Interviewer: The target is an indolethylamine N-methyltransferase-like protein from Pelobatidae.

Target sequence: MSSTDLKYYHEHHFESKQFLDAYCSPKADECLLKDVVENPMNCLQKELITGHIHGDMLIDISIGPNICHLMPICKFFKEITVLKFNDLCITELKKWLNSHEEAYDWSHASNLMLDLEEKSGGKQAIEELLKSKIKRVLKCDLSKDSLTDPIVLPKADCIISAWAMETINKDKNDYIINFRKISSLLKPGGRLILFGSFNVSYYIVAGHKYGAVTYDEEFLRKVLKDEEYLTEVFQVKDRETPTDYVDYEKTVFVIALKQREG

Starting nanobody: QVQLQESGGGLVQPGGSLTLSCAASGYTSEVLVAGWFRQAPGKENEGVAAIIVDFGFATYADSVKGRFTISRDNAKDTVYLRMNSLKPEDTAIYYCASLRPDSDDPRPELYWGQGTQVTVSS

Designer: All structures and binding effects here are computed, not measured, and may be mistaken.

Interviewer: What does A58V do in the binder's CDR2?

Designer: A58 only grazes the target's I49. Valine brings a large predicted loss, and the mutant has no reliable placement on the target. Its branched side chain may fit poorly, though that faint contact doesn't explain the effect.

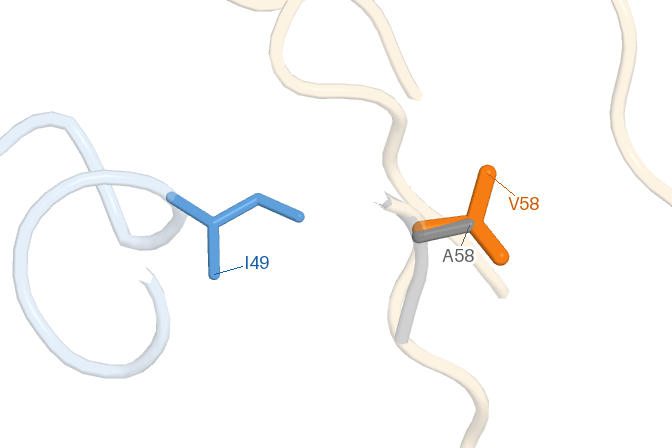
A58V beside target I49, overlaid on the earlier pose, with the old side chain gray, the new one orange and the target blue. Throughout, dashed lines are the polar contacts of just the one model drawn; the text goes by what most predictions agree on, which may be fewer bonds.

Interviewer: What about V33W, F55M and F57Y together?

Designer: V33 in CDR1 rests against target I49 and F76. In CDR2, F55 meets target P72, K75, M113 and I126, while F57 covers target Q45, K46 and I49. Predicted binding is greatly reduced, with no dependable pose. Tryptophan may overcrowd position 33, but the three effects can't be separated.

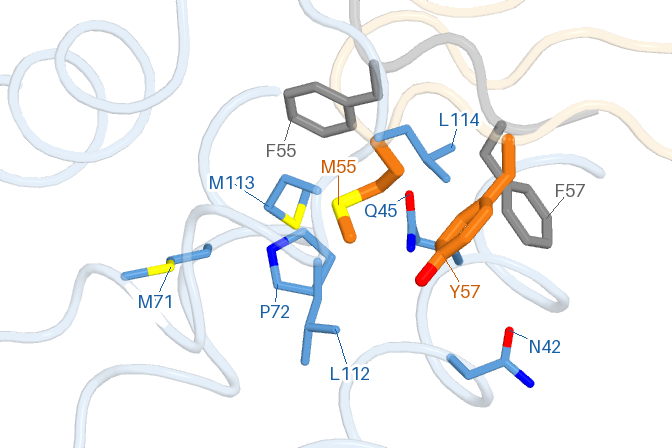
F55M and F57Y overlaid on the earlier pose, near target Q45, P72 and M113.

Interviewer: And A58K, at the alanine that grazes target I49?

Designer: The modelled interface improves, making this the running best. K58 lightly touches target I49 and D115, and binder G56 gains a backbone-to-backbone hydrogen bond with target M113. Binder R107 also no longer sits near the like-charged target K187. Lysine, flexible and positive, probably suits the acidic neighbor in a way valine cannot.

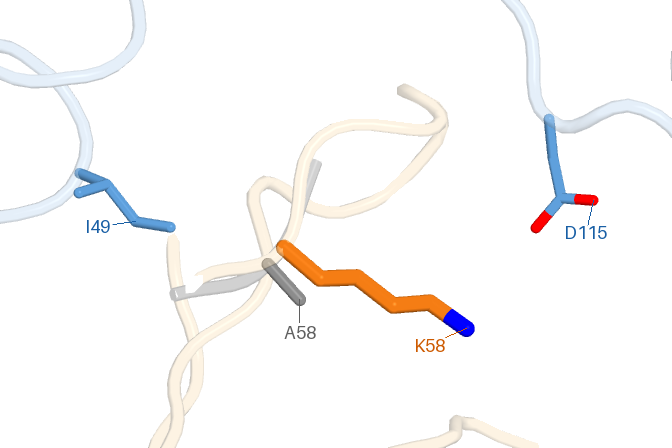
A58K with target I49 and D115.

Interviewer: With K58 kept, how do L32D, G56N and F57D fare?

Designer: L32 in CDR1 leans on target K75 and F76, G56 makes that backbone bond, and F57 lies along the target helix bearing I49. They are expected to hurt badly, and no convincing complex emerges. Putting charges in place of hydrophobic contacts is plausibly costly, and asparagine may disturb the backbone, but no single mutation can be blamed.

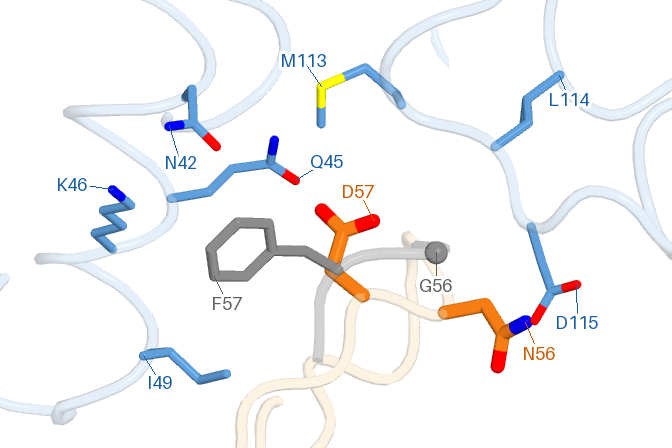
F57D and G56N overlaid on the earlier pose, near target Q45, K46, I49 and M113.

Interviewer: What happens with I51M, F57Y and D105R?

Designer: I51 in CDR2 brushes target I49, F57 covers the helix, and D105 in CDR3 has no consistent partner. The result is a predicted gain, and all three join the running best. M51 and Y57 keep their predecessors' contacts, while R105 just reaches target K78. Such similar contacts don't reveal what helps, but tyrosine is evidently acceptable at 57 in this setting.

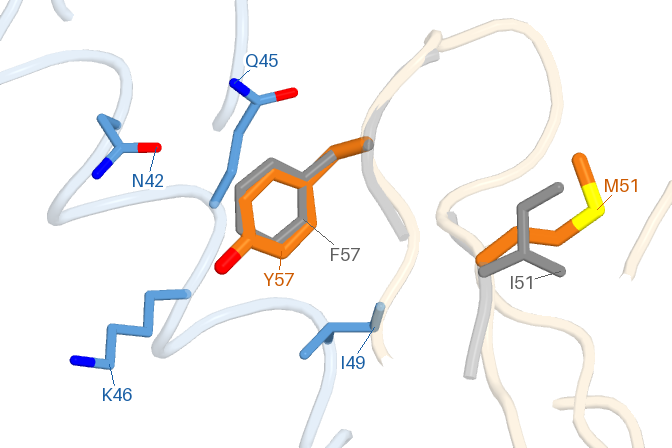
F57Y and I51M with target N42, Q45, K46 and I49.

Interviewer: How about A50W?

Designer: A50 in CDR2 sits directly against target I49. The modelled interface deteriorates sharply, leaving the binder's position uncertain. Alanine probably occupies a space too tight for an indole ring.

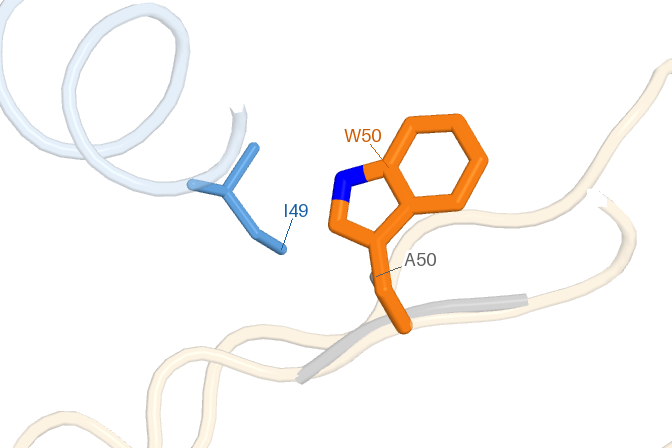
A50W overlaid on the earlier pose, beside target I49.

Interviewer: What does F55Y do to the ring lying against target P72, K75, M113 and I126?

Designer: Predicted binding is essentially unchanged, so F55 stays. Tyrosine hydrogen-bonds to the backbone of target M71 and P72 and keeps the other contacts, except I126. The new bonds may only repay that lost packing and the cost of removing water from the hydroxyl.

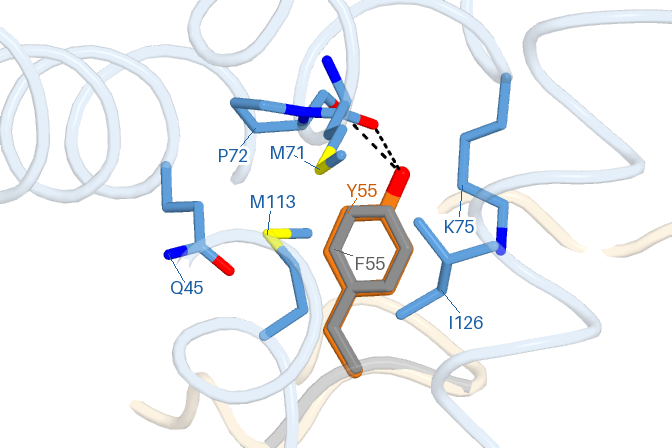
F55Y with target M71, P72, K75, M113 and I126.

Interviewer: And D102T in CDR3?

Designer: D102 has no lasting contact with the target. The prediction is about level, and the mutation is not kept. Threonine finds no partner either, which likely explains why removing the charge matters little.

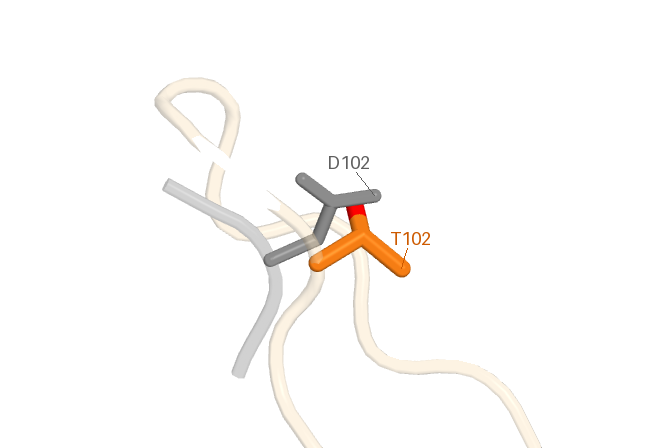
D102T, with no target residue near enough to draw.

Interviewer: What about R107Y in the same loop?

Designer: In the running best, R107 only skims target H54. There is no appreciable predicted change, so arginine remains. Tyrosine skims the same histidine, suggesting that neither side chain contributes much here.

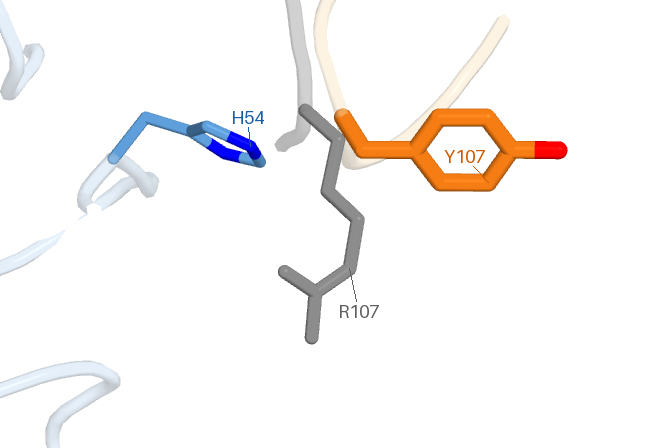
R107Y beside target H54.

Interviewer: How does the mutant with Y57W, K58E and L99F do?

Designer: Y57 covers target Q45, K46 and I49, K58 by now forms a salt bridge with target D115, and L99 in CDR3 rests on target G51. The predicted loss is large, and no pose can be trusted. Glutamate would probably repel D115, and either larger ring could clash, but their shares are unknown.

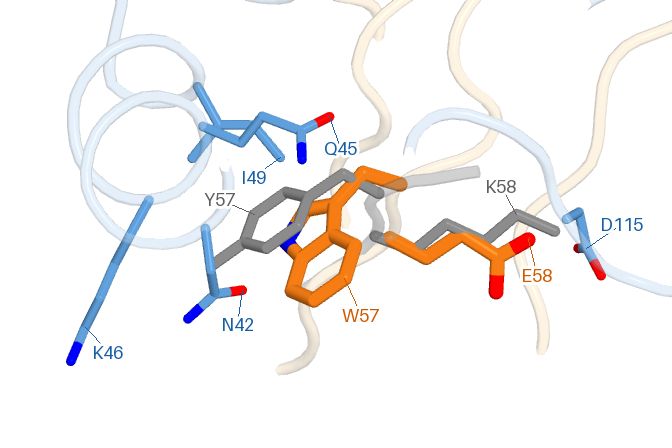
Y57W and K58E overlaid on the earlier pose, near target Q45, K46, I49 and D115.

Interviewer: And V33I, M51V and R107N?

Designer: V33 contacts target I49 and F76, while M51 and R107 lightly touch target I49 and H54, respectively. Predicted binding stays about the same, and none is carried forward. I33 and V51 preserve the old contacts, and N107 settles against H54 with a hydrogen bond. The modest aliphatic swaps seem tolerated, although opposing effects could be cancelling.

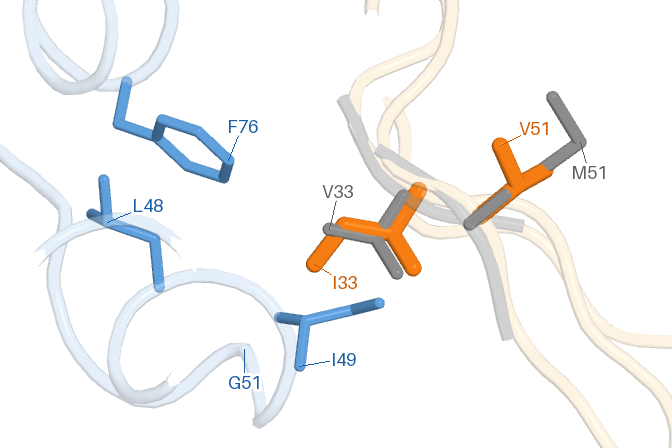
V33I and M51V with target L48, I49, G51 and F76.

Interviewer: What does Y57V do where the ring spans target Q45, K46 and I49?

Designer: It is expected to hurt greatly. Valine reaches only Q45, and binder G56 loses its backbone bond to target M113. As a lone mutation, it suggests that the ring of phenylalanine or tyrosine both covers the helix and steadies the adjacent backbone.

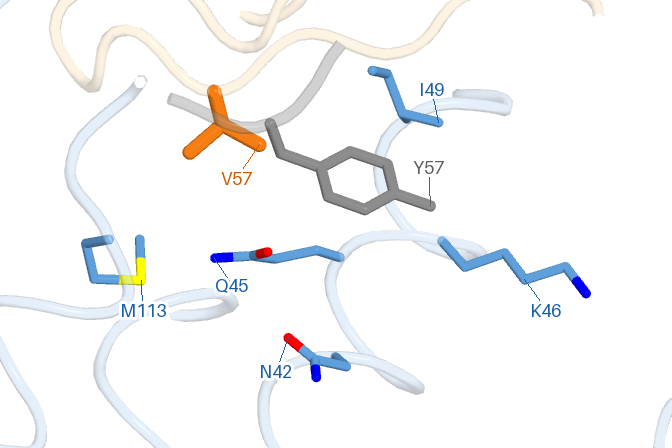
Y57V with target Q45, K46, I49 and M113.

Interviewer: How about I52S?

Designer: I52 in CDR2 nestles among target Q45, I49 and F76. Predicted binding is much reduced, and the mutant lacks a credible pose. Small, polar serine presumably leaves a gap against this largely hydrophobic patch.

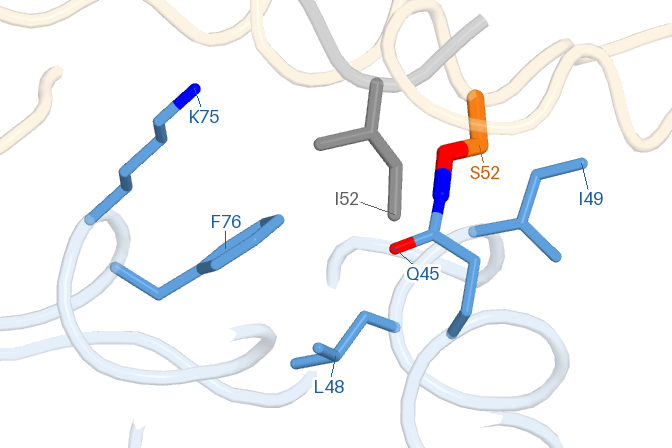
I52S with target Q45, I49 and F76.

Interviewer: What comes of V33L, I52Y and R105D?

Designer: V33 and I52 share target I49 and F76, I52 also meets target Q45, and R105 brushes target K78. The modelled interface deteriorates severely, with no clear placement. Tyrosine may overfill the space that serine underfills, though leucine's shape or the restored aspartate could also contribute.

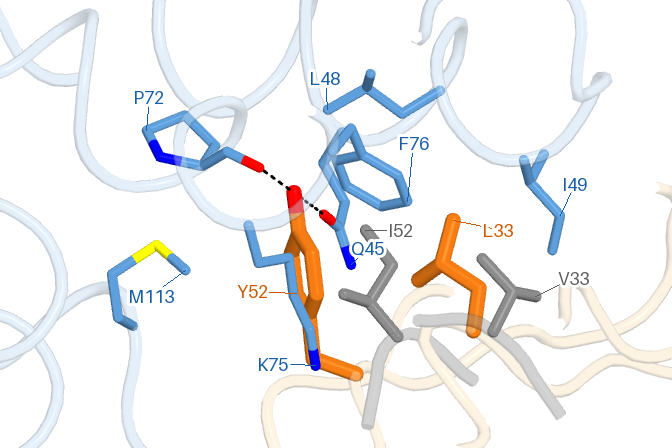
I52Y and V33L with target Q45, I49, K75 and F76.

Interviewer: And P101M?

Designer: P101 in CDR3 makes no persistent target contact. Methionine is expected to help, and this mutant becomes the running best. M101 lies against target K78, probably using the hydrocarbon part of the lysine as a packing surface. Removing proline may also let the loop adjust.

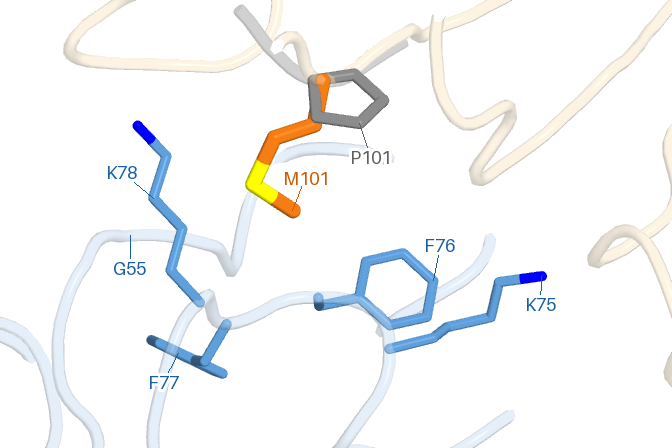
P101M with target K75, F76, F77 and K78.

Interviewer: What does L32T do to the leucine leaning on target K75 and F76?

Designer: It gives a predicted loss, so L32 stays. Threonine still meets both residues, but binder V31 loses a backbone hydrogen bond to target K75, and binder K58 loses a salt bridge with target E118. The shorter, more polar side chain may change how the whole nanobody sits.

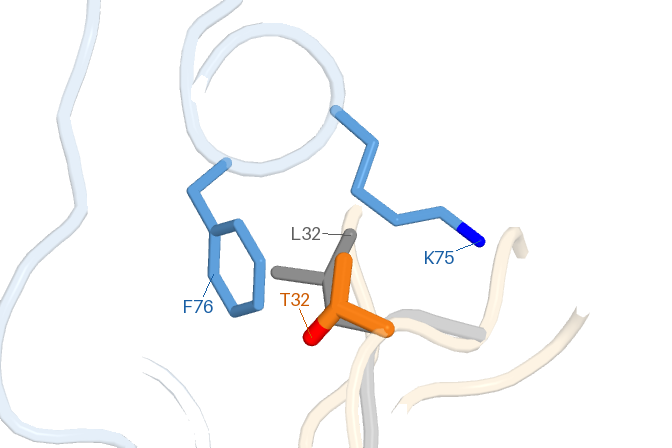
L32T with target K75 and F76.

Interviewer: Which design comes out best overall?

Designer: The one carrying I51M, F57Y, A58K, P101M and D105R. Its predicted binding is greatly improved over the start, and its interface is modelled with confidence.

Final sequence: QVQLQESGGGLVQPGGSLTLSCAASGYTSEVLVAGWFRQAPGKENEGVAAMIVDFGYKTYADSVKGRFTISRDNAKDTVYLRMNSLKPEDTAIYYCASLRMDSDRPRPELYWGQGTQVTVSS

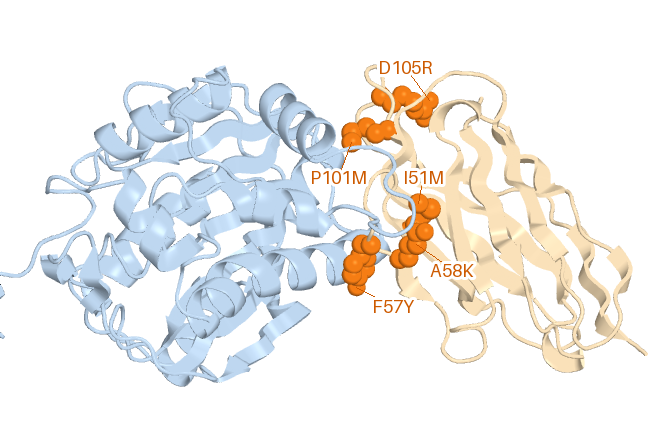
The final complex, with the target pale blue, the binder pale orange and side chains that differ from the start as orange spheres.

Interviewer: What does this target want from a binder?

Designer: The predictions favor a closely fitted hydrophobic center over target I49 and F76, built from CDR1 and CDR2. On the binder, that means leucine at 32, a modest branched side chain at 33, a small one at 50 and isoleucine at 52, with T59 alongside. Phenylalanine or tyrosine suits both 55, against target P72 and M113, and 57, across target Q45, K46 and I49.

Around that center, they favor lysine at binder position 58, facing target D115 and E118, and methionine at 101, against target K78. Binder D54 pairs with target K75, and backbone hydrogen bonds link binder V31 and V53 to target K75, binder G56 to target M113, and binder R105 to target K78. Binder L99 and P108 rest on target G51 and H54, while binder positions 102 and 107 look permissive.

The predictions argue against shrinking binder residues 32, 52 or 57, adding great bulk at 50, or placing valine at 58. Acidic residues at 32, 57 or 58 and large rings at 33 or 52 are also suspect, though that evidence comes only from combined mutations. An extra hydrogen bond does not by itself promise a predicted gain, so preserving the fit of the center comes first.